User: The target is a DUF2187 domain-containing protein from Lacticaseibacillus.

Target sequence: MAQVITVGETVDVKKSKQVPLSFTGTVEKLYANAALLTIDSFNKADKEVVDDLKNRTVVNYKDIKKDGQAVEPPAPEEPTGRNNRSAKTTKK

Starting nanobody sequence: QVQLQESGGGLVQPGGSLRLSCAASGFIIGLYSMGWVRQAPGEGREWVSAIIGITGGPYYADSVKGRFTIARDNVKNTLYLLMDSLKSDDTAVYYCARDDGMLYENVSDVKYWGQGTQVTVSS

Predicted structure:
């Protein structure tokens, strides 16, 4: 079961085909599908890249772990108005 | 040396499709916010679509949502924009851009641009 994370928590990002950098970071902001992370700890060889990124990046929750577990944001507030996102119902 | 080279523009009829490519060199494309900015004749530059940070996004301007798809190939170090259902209003020069500020709201802060590729949608 995915662990709910909030701003200020420490999380882990591991290098993969889609993620060219491993690091430990702090959640700075939560978006619907991704989080803005401060990069706290990283491989020394990556310092130039991390400096170039100004110690911040955005990572999809599917690529974030906390204590080895998948993560998810808190439930979002429902926007007002009609929900037209059911456009998926027309996709094959 | 950071370099961005767009290709894939051209003349198409309304309803047609194009795939734009942006070959990146001098950096690993998968680490940075990348996107497409267009400039129509006599207009300012505007963000069209972006991938934010490493795996954030994608973002699409409302005018292209559902018709355009942004994609990134980390093996080829290339950013793509797949454009379907093209309209005359899509006529513009399309630029590949790297936005080190992670905001994609203000084109004046973009540090790295390609040379642009012309897309013309004409009946």
């Amino acid at each position: 079961m995915a662990q709910v994370i909030t701003v200020g928590e420490t999380v882990d990002v591991k290098k993969s085909k889609q993620v060219p950098l491993s690091f430990t970071g702090t959640v700075e902001k939560l978006y619907a599908n991704a989080a803005l992370l401060t990069i706290d700890s990283f491989n020394k060889a990556d310092k130039e890249v991390v400096d170039d990124l100004k110690n911040r990046t955005v990572v999809n929750y599917k690529d974030i772990k906390k204590d080895g577990q998948a993560v998810e944001p808190p439930a979002p507030e429902e926007p007002t108005g009609r929900n037209n996102r059911s456009a998926k119902t027309t996709k094959k | 040396q950071v370099q961005l080279q767009e290709s894939g523009g051209g003349l198409v009829q309304p309803g047609g499709s194009l795939r734009l490519s942006c070959a990146a060199s001098g950096f690993i494309i998968g680490l940075y916010s990348m996107g497409w900015v267009r400039q129509a004749p006599g207009e300012g530059r505007e963000w069209v679509s972006a991938i934010i940070g490493i795996t954030g996004g994608p973002y699409y301007a409302d005018s292209v949502k559902g018709r355009f798809t942004i994609a990134r190939d980390n093996v080829k170090n290339t950013l793509y924009l797949l454009m379907d259902s093209l309209k005359s209003d899509d006529t513009a020069v399309y630029y590949c851009a790297r936005d080190d500020g992670m905001l994609y709201e203000n084109v004046s802060d973009v540090k790295y641009w390609g040379q642009g590729t012309q897309v013309t949608v004409s009946s």

All structures and binding effects here are computed estimates, which only experiments could confirm.

With the starting nanobody as the template, what do the mutations G53E and I54V do together?

Advisor: They are expected to reduce affinity sharply. In the template's CDR2, G53 grazes target T57 and V58, while I54 rests against target V19, L21 and T57. The variant has no reliable modelled pose, so its contacts are unknown, and the pair alone cannot show which mutation is responsible.

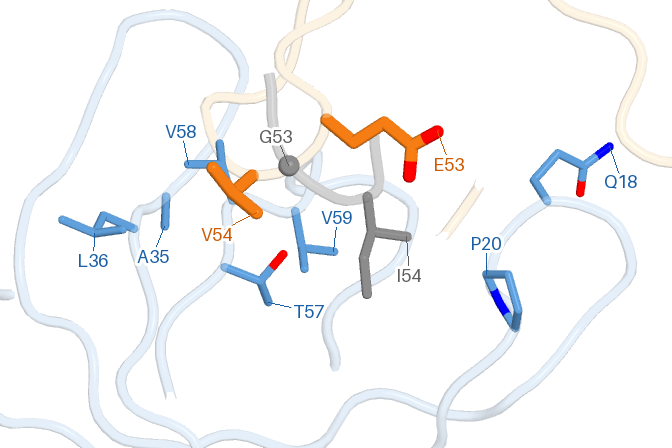
G53E and I54V overlaid on the template's pose near target T57 and V58, with old side chains gray, new ones orange and target residues blue. The close-ups each come from a single predicted structure, whose polar contacts are dashed; the text counts only contacts that most of the models share.

User: What about I54Q on its own?

Advisor: A large drop in affinity is expected. Besides packing against the target, binder I54 uses its backbone to hydrogen-bond with target T57 and V58. With glutamine, the nanobody cannot be placed confidently. A polar amide probably suits the nonpolar surface of target V19 and L21 poorly.

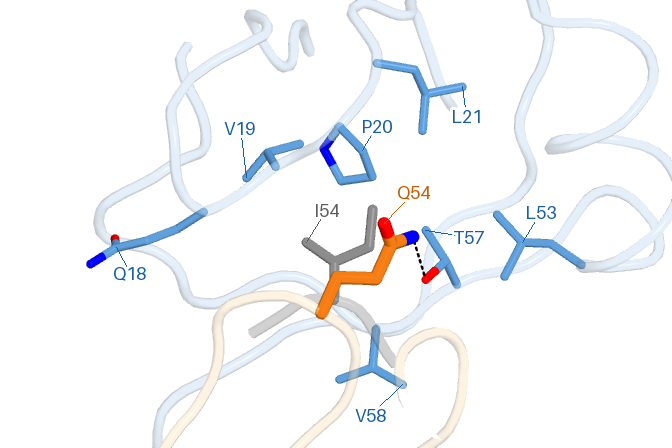
I54Q with target V19, L21, T57 and V58.

User: How does M102S fare?

Advisor: It is expected to reduce affinity, so the template stays. Binder M102, in CDR3, leans on target T57, whereas serine makes no lasting contact. The short, polar side chain presumably lacks the reach to replace methionine's packing.

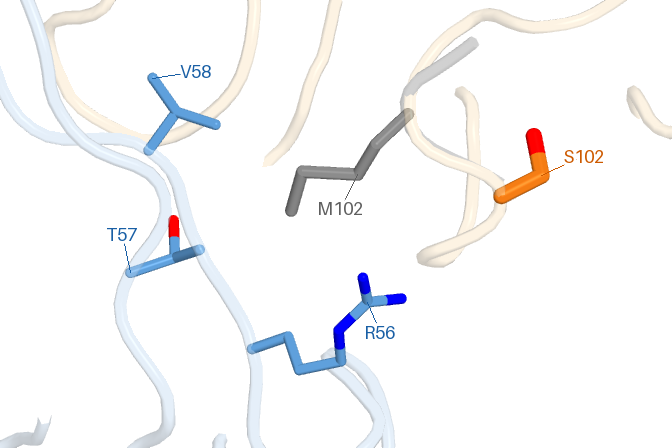
M102S beside target R56, T57 and V58.

User: And I54V, leaving G53 alone?

Advisor: This mutation by itself is expected to reduce affinity greatly. Valine is hydrophobic and branched like isoleucine, only one carbon smaller, yet no dependable pose emerges. That suggests the fit against target V19, L21 and T57 depends on size and shape as well as hydrophobicity.

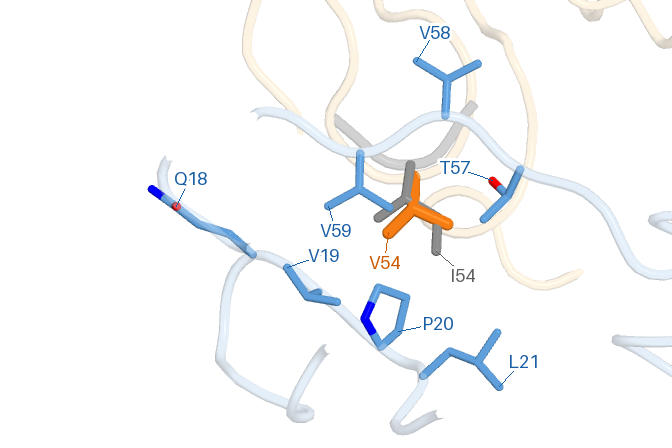
I54V among target V19, P20, L21 and T57.

User: What happens with G56N?

Advisor: Predicted affinity falls steeply. Binder G56, in CDR2, lightly brushes target A34, V58 and N60, and the asparagine variant's placement is uncertain. Glycine may matter here because it takes little room and permits backbone angles that other residues adopt less easily.

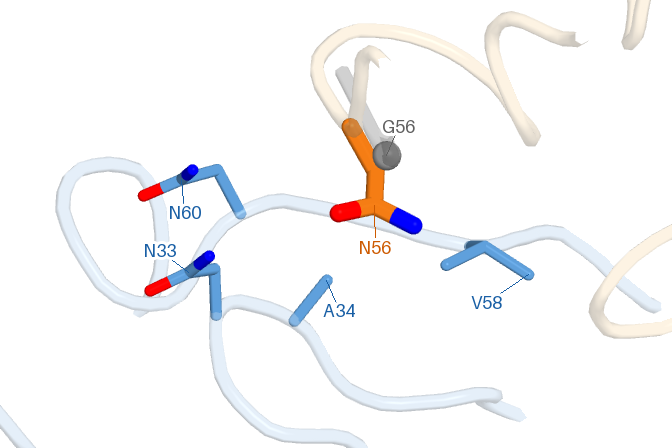
G56N near target N33, A34, V58 and N60.

User: Suppose I52L is combined with G56A?

Advisor: Much lower affinity is expected. In the template's CDR2, I52 lies against target V58, with G56 close by. Leucine moves the side chain's branch point and alanine adds a methyl group. Either could disturb a close fit, but there is no trustworthy pose to inspect and their effects cannot be separated.

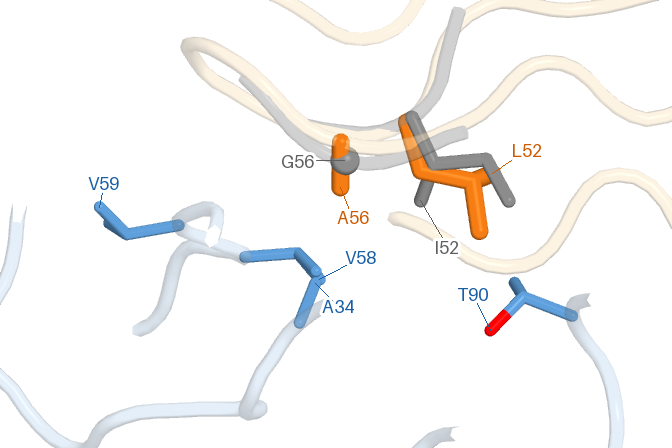
I52L and G56A with target A34, V58 and V59.

User: What does G30M do in CDR1?

Advisor: It is expected to reduce affinity substantially. Binder G30 only skims target P20, and the methionine variant has no well-defined pose. So faint a contact does not explain the loss, though added bulk or a changed loop shape might.

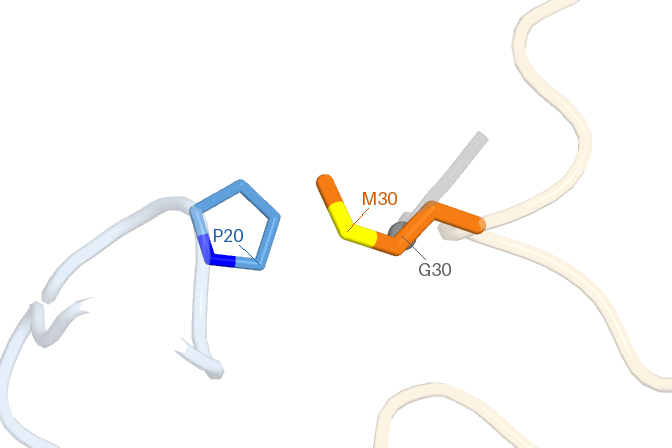
G30M next to target P20.

User: How about T55V?

Advisor: The prediction is a severe loss of affinity. Binder T55, in CDR2, touches target Q18, pairs backbone to backbone with target V58, and hydrogen-bonds to target D63 and the backbone of N60. Valine yields no convincing pose. It has nearly threonine's shape but a methyl in place of the hydroxyl, which points to lost hydrogen bonding as the cause.

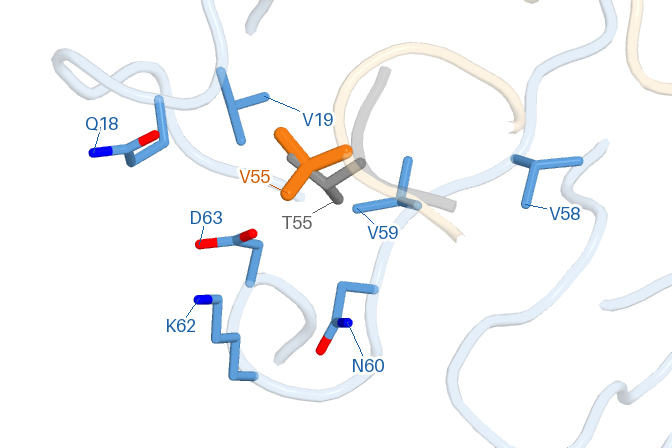
T55V with target Q18, V58, N60 and D63.

User: What is the effect of L31S?

Advisor: Affinity is expected to fall far below the template's. Binder L31, in CDR1, covers a hydrophobic patch formed by target P20, L21 and V49. Where the variant would sit is unclear, but serine is probably too small and polar to cover that patch.

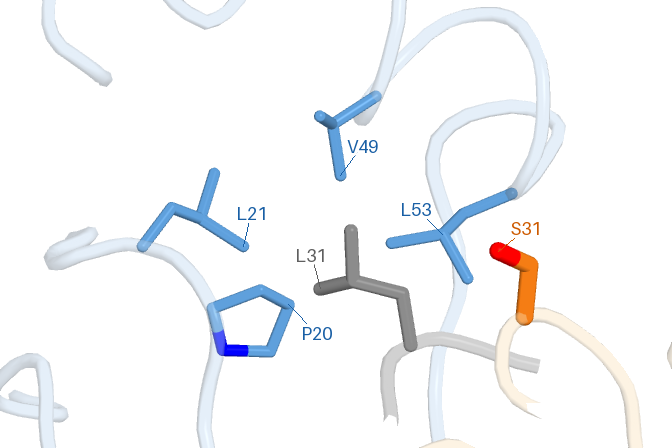
L31S facing target P20, L21, V49 and L53.

User: And I52R?

Advisor: This mutation is expected to reduce affinity heavily. It replaces a compact nonpolar contact on target V58 with a long, charged side chain, and no reliable complex is predicted. Burying a charge against valine would be costly, which may account for the result.

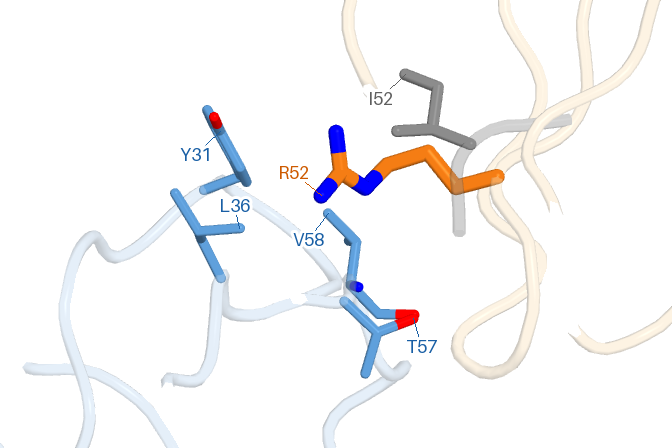
I52R overlaid on the template's pose, near target Y31, L36, T57 and V58.

User: What about Y32W together with M102L?

Advisor: A major reduction in affinity is expected. Binder Y32, in CDR1, hydrogen-bonds to target D52 and lies against both D52 and L53 on a helix, while binder M102 meets target T57. Tryptophan is bulkier and lacks the hydroxyl, and leucine is shorter and less flexible than methionine. The new pose is uncertain, and either mutation could be responsible.

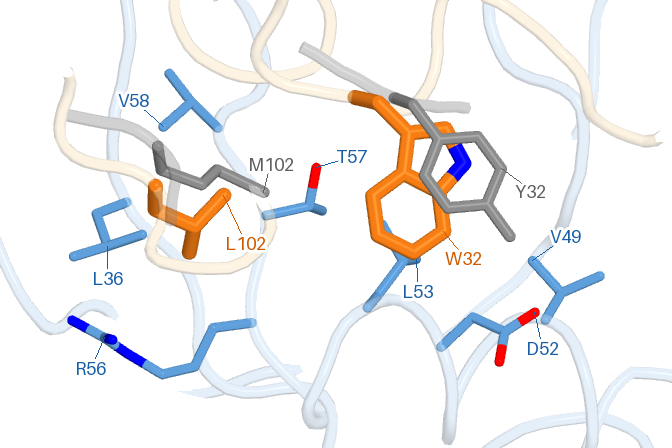
Y32W and M102L with target D52, L53, R56 and T57.

User: How does T55M compare with the template?

Advisor: Its predicted affinity is far lower, and it has no settled pose. Like valine, methionine has no hydroxyl to offer target D63 or the backbone of N60, so the same explanation may apply. Its length could also crowd the site.

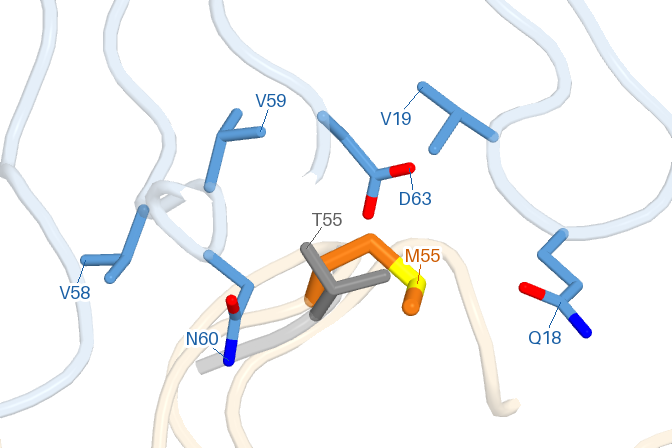
T55M beside target Q18, V58, N60 and D63.

User: What do T55S and N106S do?

Advisor: Together they are expected to enhance affinity, and this variant becomes the template. Binder S55 keeps the hydrogen bonds to target V58, N60 and D63 while giving up threonine's packing on target Q18, which supports the idea that the hydroxyl matters more than the methyl. Binder position 106, in CDR3, has no persistent target contact before or after. The contacts do not explain the gain, and neither mutation can take the credit alone.

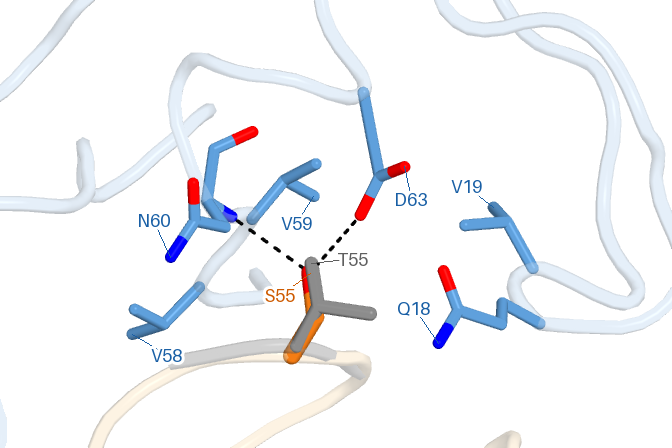
T55S with target Q18, V58, N60 and D63.

User: On that template, what happens with L31N and Y32F?

Advisor: The pair is expected to reduce affinity drastically. Asparagine puts a polar group where leucine covers target P20, L21 and V49, and phenylalanine keeps tyrosine's ring without the hydroxyl for bonding to target D52. Both are plausible costs, but the variant cannot be positioned reliably and neither is isolated.

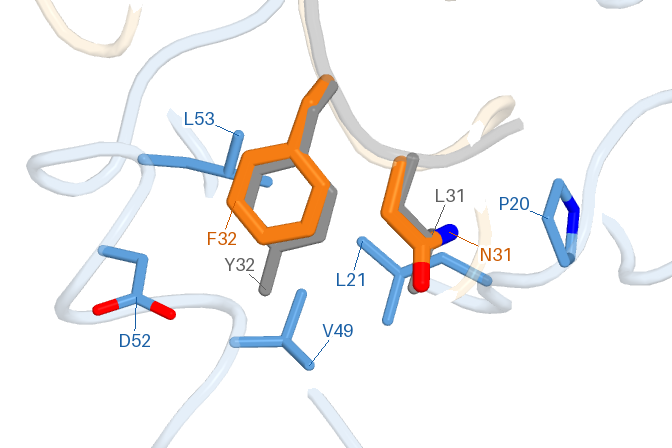
L31N and Y32F overlaid on the template's pose, with target P20, L21, V49, D52 and L53.

User: And G57Y?

Advisor: Expected affinity drops a long way. Binder G57, in CDR2, makes only glancing contact with target T90, and tyrosine leaves the pose unresolved. The contacts say little about why, though a large ring may distort this glycine-rich loop.

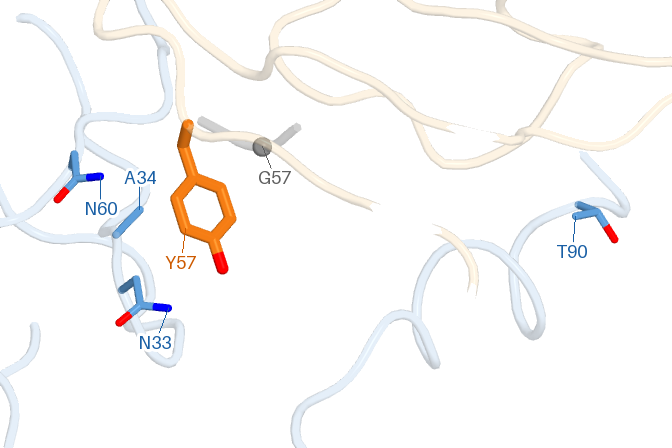
G57Y near target N33, A34, N60 and T90.

User: What does G56F do?

Advisor: It is expected to reduce affinity strongly. Where the template's G56 just brushes target A34 and V58, phenylalanine packs against both and also reaches target Y31. The extra contact does not explain a loss. As with G56N, giving up glycine's small size or backbone freedom may cost more than a side chain returns.

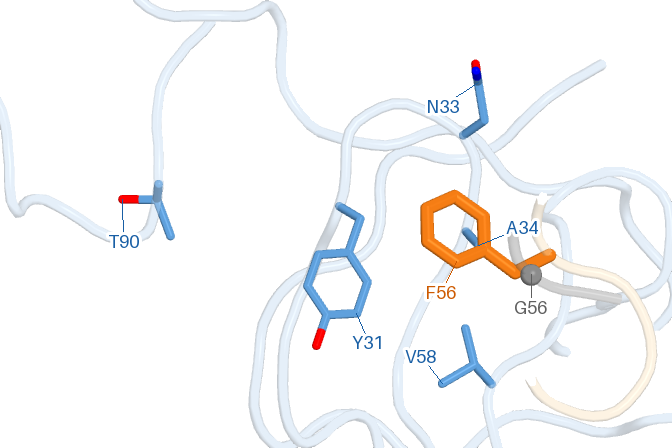
G56F with target Y31, A34 and V58.

User: How does Y32L fare?

Advisor: A large loss of affinity is predicted, with no dependable pose. Leucine remains hydrophobic, but its side chain cannot hydrogen-bond to target D52 or lay a flat ring against target D52 and L53. This single mutation suggests that tyrosine itself matters, without separating the roles of ring and hydroxyl.

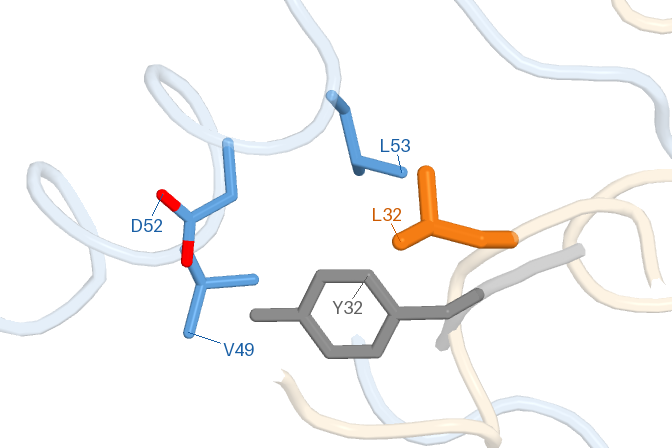
Y32L beside target V49, D52 and L53.

User: What about V110M?

Advisor: It is expected to enhance affinity and is carried into the template. Neither valine nor methionine at this CDR3 position keeps a steady hold on the target, but the modelled pose shifts. Binder D100 gains a backbone hydrogen bond to target K54 and no longer sits close to the like-charged target D52, while binder M102 moves its packing from target T57 to K54. The benefit therefore seems indirect, perhaps arising from a repositioned CDR3 with less charge repulsion.

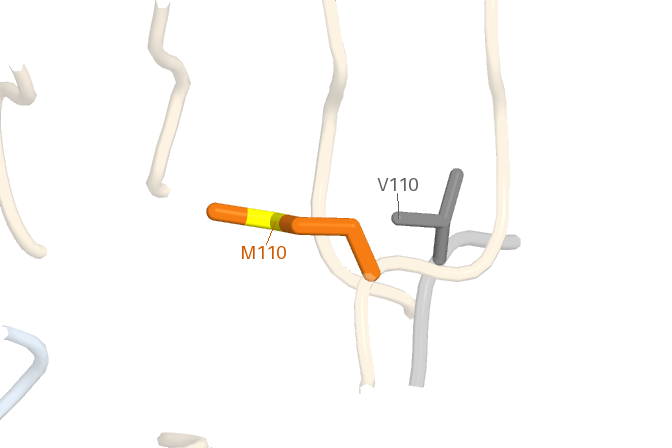
V110M, with no target residue near enough to be drawn.

User: And I54T with G101F?

Advisor: This combination is expected to reduce affinity greatly, so neither mutation is kept. Binder T54 retains the backbone hydrogen bonds and the contact with target V19, and adds a hydrogen bond to target T57, but stops packing against target L21 and T57. In CDR3, G101 grazes target D52, L53 and K54, whereas F101 rests on K54. The pose shifts, and binder D100 and M102 both lose their contacts with that lysine. Poorer packing at binder position 54 would fit the other variants there, but the disturbed CDR3 could also contribute.

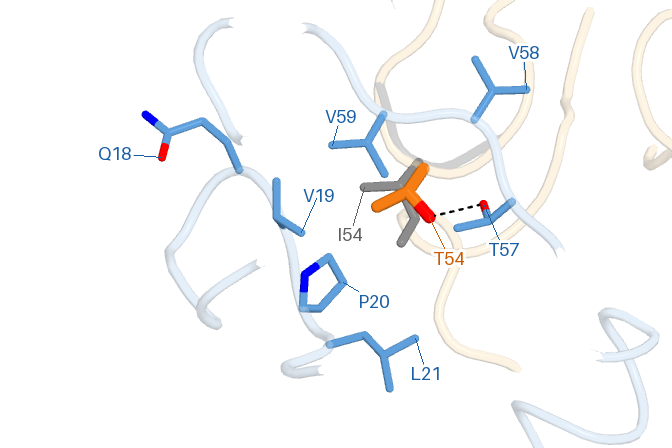
I54T among target V19, L21, T57 and V58.

User: Which variant ranks best overall?

Advisor: The one carrying T55S, N106S and V110M. It is expected to have much higher affinity than the starting nanobody, and its interface is predicted with confidence.

Its sequence: QVQLQESGGGLVQPGGSLRLSCAASGFIIGLYSMGWVRQAPGEGREWVSAIIGISGGPYYADSVKGRFTIARDNVKNTLYLLMDSLKSDDTAVYYCARDDGMLYESVSDMKYWGQGTQVTVSS

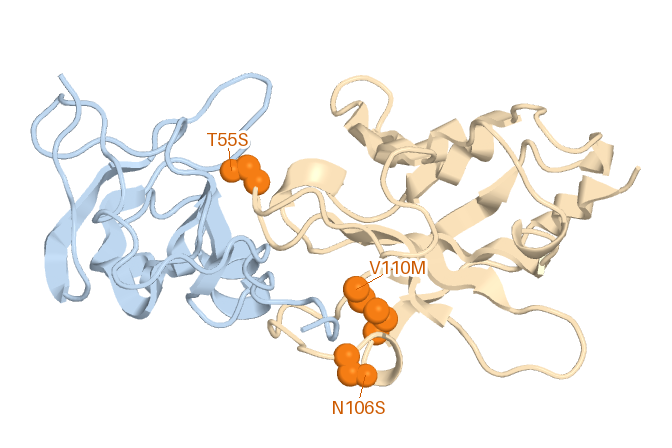
The whole final complex, with the target pale blue, the binder pale orange and the side chains from T55S, N106S and V110M as orange spheres.

User: What does this target want from a binder?

Advisor: The predictions favor closely fitted hydrophobic side chains: binder L31 on target P20, L21 and V49, binder I52 on target V58, and binder I54 on target V19, L21 and T57. They also favor CDR2 backbone pairing with the target strand at V58, a small hydroxyl-bearing residue at binder position 55 for target N60 and D63, and tyrosine at binder position 32 for target D52 and L53.

In the best model, binder I28 also rests on target P20, and framework N74 hydrogen-bonds to the backbone of target K17 and Q18. With methionine at binder position 110, CDR3 brings D100 and M102 to target K54, while binder L103 lies against target R56 and T57.

The predictions disfavor polar or charged replacements at the binder's hydrophobic positions 31, 52, 54 and 102, even a small trim of I54, losing the hydroxyl at 55, and replacing Y32. They also argue against larger residues in place of binder G30, G56 and G57, however little those glycines touch the target.